# A nanobody against a bacterial cyclic phosphodiesterase-like protein

The target is a cyclic phosphodiesterase-like protein from bacteria.

Target sequence: MTKETYSIWLQNSVHNKKIYDLIKRYASEENKDFFSPHVTLVSNINSEEKALKILQKLSDNKSSVIFDKVSTGDTYFQKLYLESSDNTYFFECVSKIEGWPSLWVPHLSLSYGDELPKSFDLGELNELIPITISFDTLSLYKTGPKVSEWKEITTLRLN

Starting nanobody, numbered sequentially along the chain: QVQLVESGGGLVQPGGSLRLSCAASGSTSGIVVIGWYRQAPGEQRESVASMIRGTYIDYADSVKGRFTISRDNAKNTVALQMNSLKPEDTAVYYCHALDRRGGFLDAYWGQGTQVTVSS

Predicted starting complex, target first:
């Protein structure tokens, strides 16, 4: 609980309704906290000043991305998510950050937890994709272990 | 609303020095980042030096040890002292600020000032 860090997210000034409603439904059905749709670009930043430094180096171009794969994972915060077969935009966003890890896999989470949501249905999710998500903001969040305590600090509009 | 005005550009020989100044005016109390970008012909604009919340300073690797950013709090000005200049430093230099207003960051740019390093 004592280690709060900062994250920089790609987001939408107007959320995709299908994605927003799905995250809300899973959270409600699992009695868990809602989280805003996003793709994390950078995480585990240990001060707001360092986060602003990193934000200065990120690309400021907006774009749309087609998510075309439903994936599941083994960790609480990467449990059920969408991926894109074309991550060029995300890699462009971080291209000016020195030492950026080459193993990063951008994703859009639908649900967090120790298990998949009980109403998870791959057929339903496969009918959702391919889905185009427009990204037009960079948001700075302060995050910690409890999703209910995550706080948007500020947002930069992309060009 | 924030307005940024640069001054101090010019022509200088390699190894020389220049001092750029950026005056910020208008509603400046929300500025959380102020600093300098540069753009050489045919290249994208890149960050050179930034002052974050008045205390945290970041430099591009290519200018560390040669350039120094500083602030005159009384005048709301930010200066860039450029020493040991190289031809590769030739660019238009822009003052840039991020202003925090109503939960948003807004970016502001000056008009730019030309720096040319040539013998």
């Amino acid at each position: 609980m004592t280690k709060e860090t900062y994250s920089i997210w790609l987001q939408n000034s107007v959320h995709n309704k299908k994605i927003y409603d799905l995250i809300k439904r899973y959270a409600s059905e699992e009695n868990k906290d809602f989280f805003s749709p996003h793709v994390t670009l950078v995480s585990n930043i240990n001060s707001e000043e360092k986060a602003l430094k990193i934000l200065q180096k990120l690309s400021d171009n907006k774009s749309s991305v087609i998510f075309d794969k439903v994936s599941t994972g083994d960790t609480y915060f990467q449990k059920l998510y969408l991926e894109s077969s074309d991550n060029t935009y995300f890699f462009e966003c971080v291209s000016k950050i020195e030492g950026w890890p080459s193993l990063w896999v951008p994703h859009l989470s639908l649900s967090y937890g120790d298990e998949l949501p009980k109403s998870f249905d791959l057929g339903e999710l496969n009918e959702l994709i391919p889905i185009t998500i427009s990204f037009d903001t960079l948001s700075l969040y302060k995050t910690g272990p409890k999703v209910s305590e995550w706080k948007e600090i500020t947002t930069l509009r992309l060009n | 609303q924030v307005q940024l005005v640069e001054s101090g550009g010019g022509l200088v020989q390699p190894g020389g020095s220049l001092r750029l100044s950026c005056a910020a005016s208008g509603s400046t109390s929300g500025i959380v980042v102020i600093g300098w970008y540069r753009q050489a012909p045919g290249e994208q604009r890149e960050s050179v030096a930034s002052m974050i919340r008045g205390t945290y300073i970041d430099y591009a690797d290519s200018v560390k040890g040669r350039f120094t950013i500083s602030r005159d709090n009384a005048k709301n000005t930010v200066a860039l002292q450029m020493n040991s200049l190289k031809p590769e430093d030739t660019a238009v230099y822009y003052c840039h600020a991020l202003d925090r207003r109503g939960g948003f960051l807004d970016a502001y740019w000056g008009q730019g000032t030309q720096v040319t390093v040539s013998s």

All structures and binding outcomes described here are computed predictions, not measurements.

## Round 1: D58K

D58, in the nanobody's CDR2, rests against target K53 and forms salt bridges with both K53 and K57. The mutation D58K reverses its charge.

Versus the running best, here the starting design, D58K is predicted to bind far worse. No reliable bound arrangement emerges. The likely reason is that two attractive ion pairs give way to repulsion among three lysines. D58 stays.

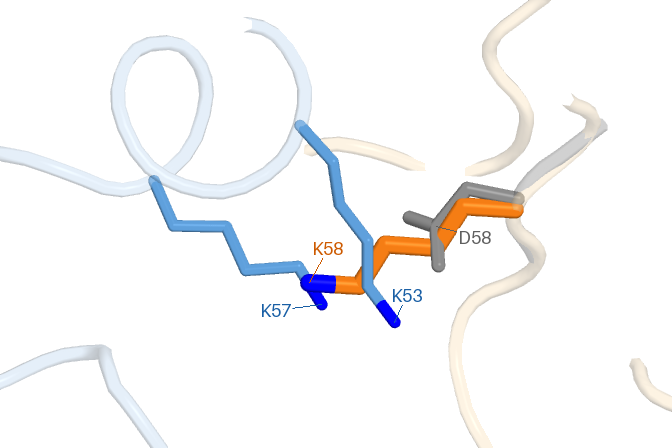
D58K laid onto the earlier design's pose, with the old side chain in gray, the new one in orange, and target K53 and K57 in blue. In every panel, a dashed line is a polar contact in that particular model; a bond that most other predictions lack is treated as absent in the text.

## Round 2: L98K

L98, in CDR3, only grazes target L55, Q56 and L156. L98K replaces its branched hydrocarbon with a longer, charged chain.

The model indicates severely impaired binding for L98K, and cannot place the nanobody with confidence. Lysine probably pays to shed water beside two target leucines, with no acidic partner to compensate. The mutation is dropped.

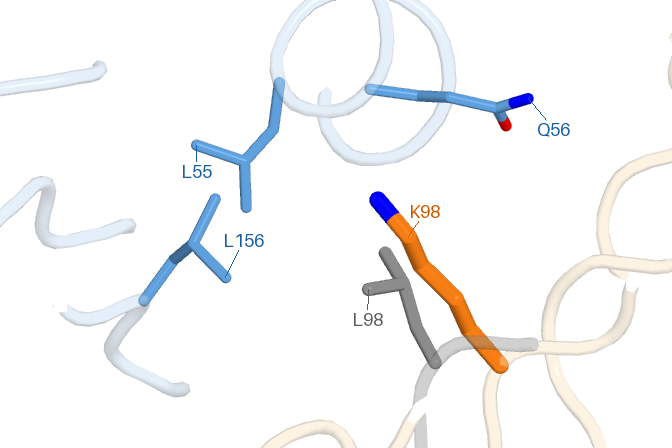
L98K beside target L55, Q56 and L156.

## Round 3: R100Y

R100, in CDR3, forms a salt bridge with target E48, lies against I153 and hydrogen-bonds to the I153 backbone. R100Y substitutes a neutral aromatic ring.

R100Y appears, in the prediction, to impair binding greatly. The geometry of the complex becomes uncertain. Tyrosine cannot supply the ion pair, and its rigid ring probably cannot reach the backbone as arginine does. R100 is retained.

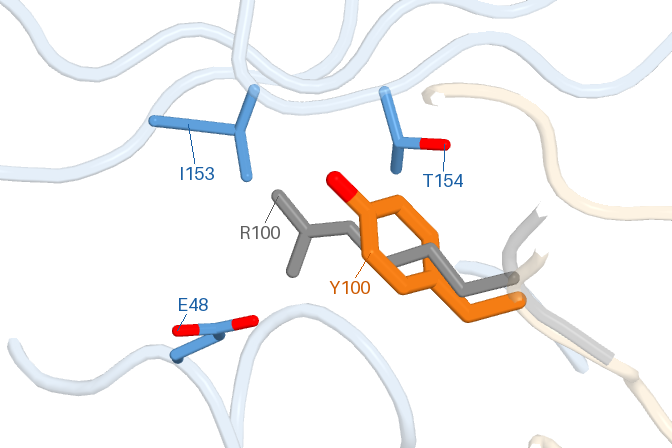
R100Y with target E48, I153 and T154.

## Round 4: D58Q

D58Q puts a neutral amide in place of the CDR2 carboxylate that pairs with target K53 and K57.

With D58Q, predicted binding weakens sharply, and no dependable pose is found. Glutamine brings no positive charge, so repulsion is unlikely to be the whole explanation for round 1. The two lysines seem to need an acidic partner, and the starting design remains the running best.

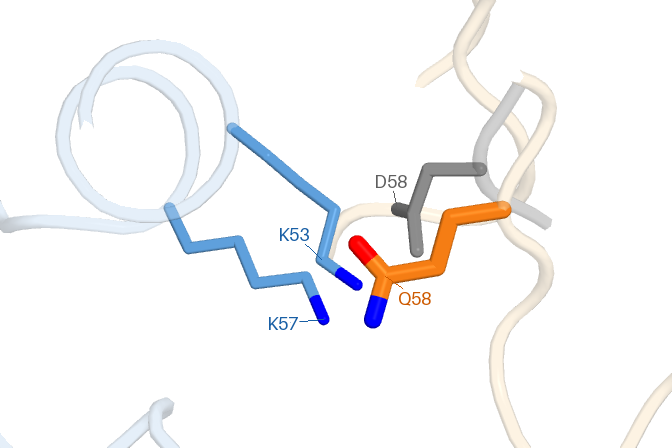
D58Q near target K53 and K57.

## Round 5: L105M

L105, in CDR3, sits against target T154 and L156, while its backbone hydrogen-bonds to that of T155. L105M keeps the side chain nonpolar but makes it longer and unbranched.

Versus the running best, L105M is predicted to bind better. Methionine keeps those contacts, reaches L52 and L55 on a target helix, and adds a backbone hydrogen bond with target R157. Its flexibility may let it fill the space between helix and strand while the two backbones pair more fully. L105M is carried forward.

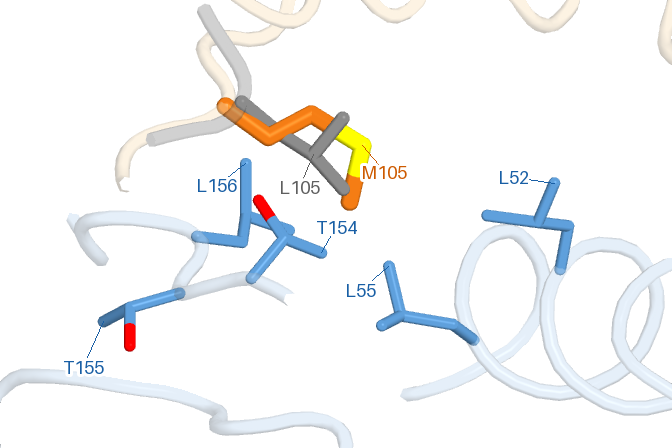
L105M among target L52, L55, T154, T155 and L156.

## Round 6: L98K

In the design carrying M105, CDR3 residue L98 leans on target Q56. L98K introduces lysine in this new setting.

Modelled binding for L98K is again heavily impaired, with no trustworthy placement on the target. The same result in two backgrounds supports the inference that this partly nonpolar site accommodates a positive charge poorly. L98 stays.

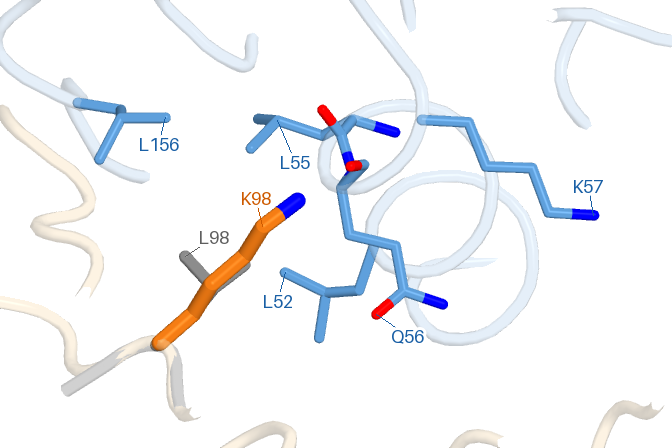
L98K laid onto the earlier design's pose, with target L52, L55, Q56, K57 and L156.

## Round 7: D106G

D106, in CDR3, forms a salt bridge with target R157. D106G removes the side chain altogether.

D106G is predicted to impair binding severely, and the model settles on no clear complex. Besides removing a negative charge, glycine may loosen the backbone next to M105, which pairs with the target strand. This round cannot separate the two effects. The running best is unchanged.

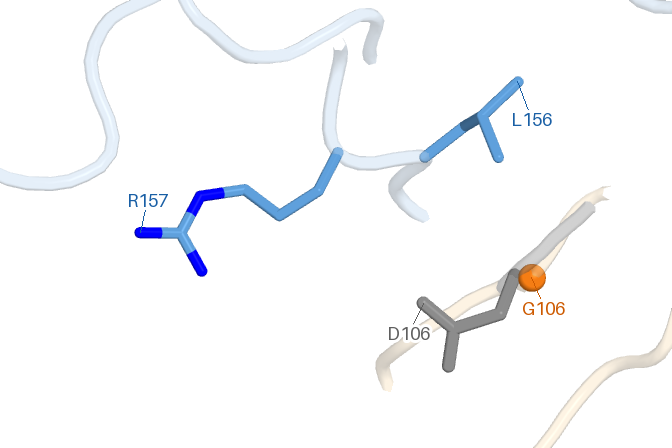
D106G beside target L156 and R157.

## Round 8: H96R

H96, at the base of CDR3, makes only glancing contact with target Q56. H96R offers a longer side chain with a full positive charge.

With H96R, computed binding improves. Arginine hydrogen-bonds to target Q56 and forms a salt bridge with D60, in a target loop. Elsewhere, nanobody V33, Q44 and E46 gain contacts with target Q56, S95 and K96, respectively, while a few others lapse, including the hydrogen bond from nanobody S50 to Q56. Reaching a previously unused acid is a plausible source of the gain. H96R joins L105M in the running best.

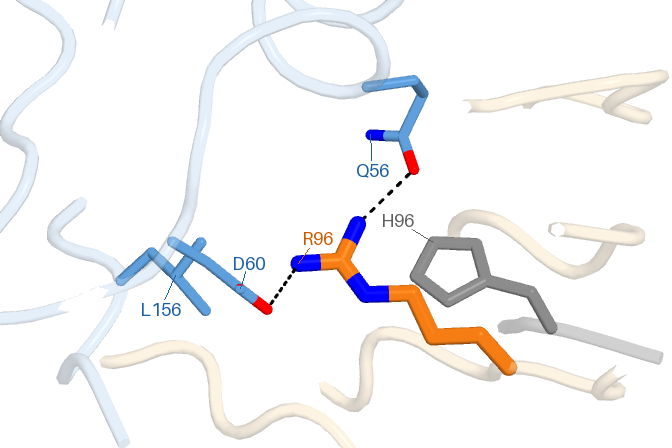
H96R with target Q56, D60 and L156.

## Round 9: R96L

The nanobody's R96 now links target Q56 and D60. R96L exchanges it for a shorter, nonpolar residue.

Versus the running best, R96L is expected to bind far worse. Leucine finds no lasting contact with the target, and the contacts gained by nanobody V33, Q44 and E46 disappear. Together with round 8, this suggests that the position rewards reach, positive charge and hydrogen-bond donors. R96 is kept.

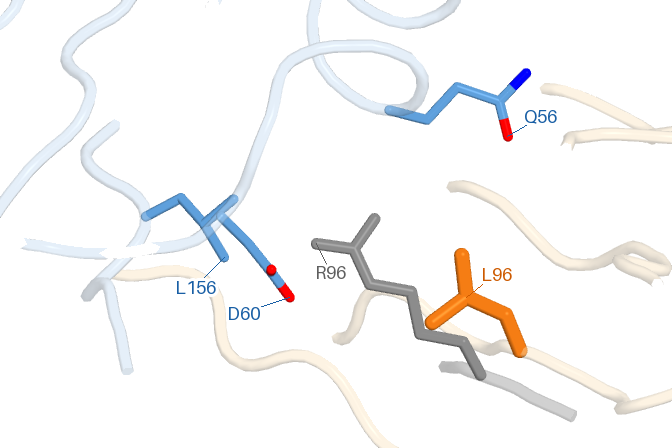
R96L near target Q56, D60 and L156.

## Round 10: D106E

D106E lengthens the CDR3 acid that pairs with target R157 by one methylene group.

The model reports essentially unaltered binding for D106E. Glutamate holds no steady contact with the target, and the salt bridge between nanobody R96 and target D60 is among the other losses. Meanwhile, nanobody E46 gains a salt bridge with target K96, and nanobody V33 and L98 gain nonpolar contacts.

These shifts may offset one another. The R157 salt bridge itself seems dispensable, so glycine's cost more likely reflects backbone freedom or the absence of nearby negative charge. The running best keeps D106.

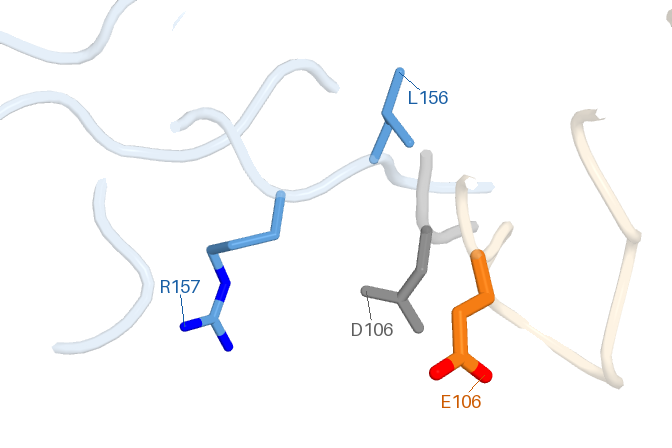
D106E beside target L156 and R157.

## Round 11: D58Y

CDR2 residue D58 still lies against target K53 and pairs with K53 and K57. D58Y presents these lysines with an aromatic ring and a hydroxyl.

D58Y appears to impair modelled binding drastically, leaving no well-defined pose. Any packing that the ring offers seems a poor substitute for the ion pairs. Lysine, glutamine and tyrosine all lack the negative charge, which is the simplest explanation for their shared result. D58 stays.

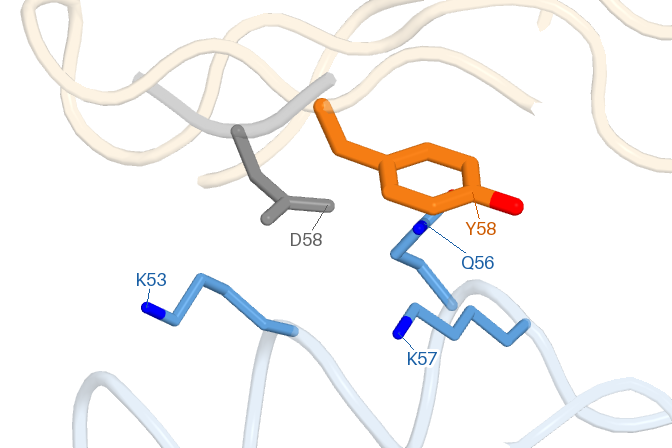
D58Y with target K53, Q56 and K57.

## Round 12: M105S

In the running best, CDR3 residue M105 contacts target T154 and L156 and makes backbone hydrogen bonds with T155 and R157. M105S makes the side chain small and polar.

With M105S, predicted binding weakens greatly, and the nanobody has no convincing position on the target. Serine could in principle make the same backbone bonds, so that pairing probably depends on a sizeable nonpolar side chain to anchor it. M105 is retained.

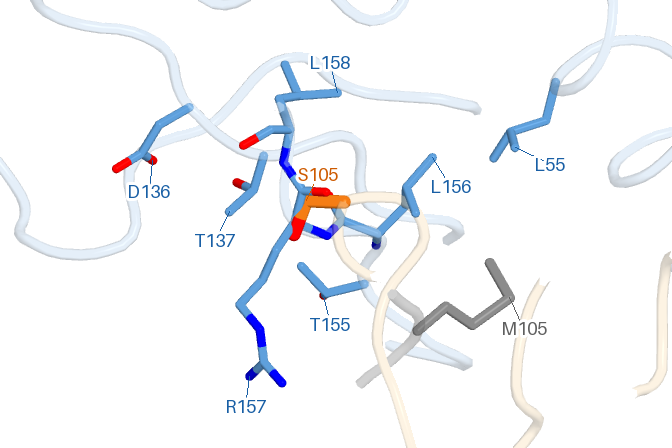
M105S laid onto the earlier design's pose, with target residues including L55, T155, L156 and R157.

## Round 13: G103R

G103, in CDR3, hydrogen-bonds through its backbone to target T154 and to the backbone of T155. G103R adds a long, basic side chain.

Versus the running best, G103R is predicted to bind better. Both hydrogen bonds survive, and arginine lies along target E152 and forms a salt bridge with it. Target Q56 gains a hydrogen bond from nanobody S47 and loses one from R96, while nanobody M105 regains contact with target L55. The benefit probably comes from adding an ion pair without disturbing the backbone pairing. G103R is carried forward.

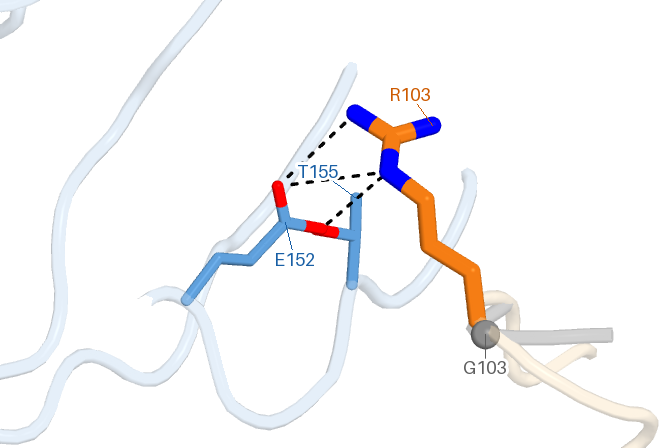
G103R with target E152 and T155.

## Round 14: D106G

With R96 and R103 now in place, nanobody D106 still pairs with target R157. D106G removes its side chain in this background.

The model predicts impaired binding for D106G, though less severely than in round 7. Glycine merely brushes target L156, and neighboring M105 loses its backbone hydrogen bond with target R157. That loss fits the idea that glycine frays the end of the paired segment. The two added arginines may cushion the damage. D106 stays.

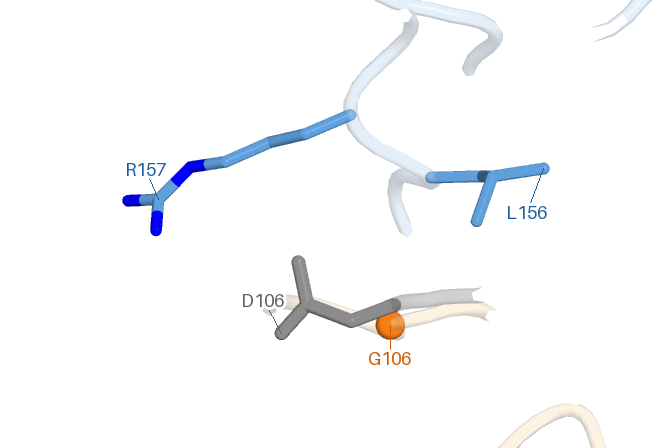
D106G near target L156 and R157.

## Round 15: Y56L

Y56, in CDR2, rests on E49 and K53 of the target helix. Y56L trades the aromatic ring for a smaller aliphatic group.

Y56L appears to improve computed binding. Leucine touches the same two residues, so its own contacts do not explain the gain. Elsewhere, nanobody S50 recovers its hydrogen bond to target Q56, and nanobody L98 meets target L156. Nanobody R53 settles against target L52 while giving up a salt bridge with E49. The smaller residue may allow the surrounding surface to seat better. Y56L enters the running best.

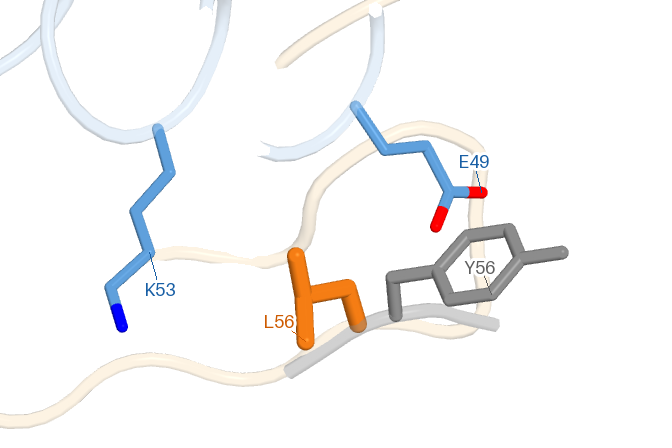
Y56L beside target E49 and K53.

## Round 16: R53E

The nanobody's R53, in CDR2, forms a salt bridge with target E48 and lies against L52. R53E reverses its charge.

With R53E, predicted binding holds about steady. Glutamate keeps the L52 contact but sits near the like charge of E48, and nanobody L98 loses contact with target L156. The contacts do not explain this tolerance, although water may screen the charges here. The running best keeps R53.

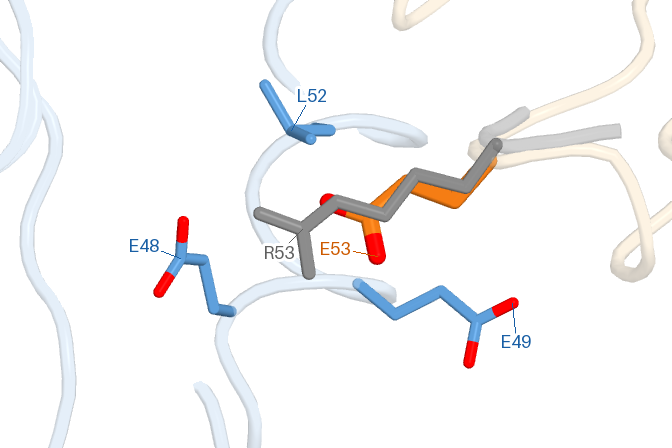
R53E with target E48, E49 and L52.

## The final design

The best design overall carries Y56L, H96R, G103R and L105M. It is predicted to bind far better than the starting nanobody, and its interface is modelled with confidence.

Final sequence: QVQLVESGGGLVQPGGSLRLSCAASGSTSGIVVIGWYRQAPGEQRESVASMIRGTLIDYADSVKGRFTISRDNAKNTVALQMNSLKPEDTAVYYCRALDRRGRFMDAYWGQGTQVTVSS

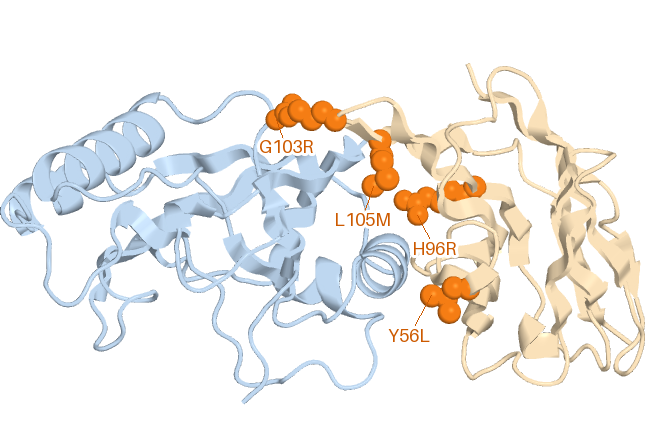
The whole final complex, with the target in pale blue, the nanobody in pale orange, and the side chains that differ from the start as orange spheres.

## What this target wants from a binder

The predictions favor a CDR3 whose backbone, at positions 103 and 105, pairs with the target strand at T155 and R157. Position 105 needs a substantial nonpolar side chain, with methionine preferred to leucine. Arginines at 96, 100 and 103 suit the target acids D60, E48 and E152, respectively.

Along the target helix, the predictions favor aspartate at nanobody position 58, facing K53 and K57, and leucine over tyrosine at position 56. Nanobody Y37, S47 and S50 hydrogen-bond to target Q56, and nanobody I52 and F104 add packing, although no mutation tests their importance.

The changes to avoid, by these predictions, are loss of the charge at 58, lysine at 98, leucine at 96, tyrosine at 100, serine at 105 and glycine at 106. Salt bridges differ in their apparent value: those made by D58 tolerate none of the replacements tried, whereas glutamate at 53 or 106 gives one up with little change in predicted binding.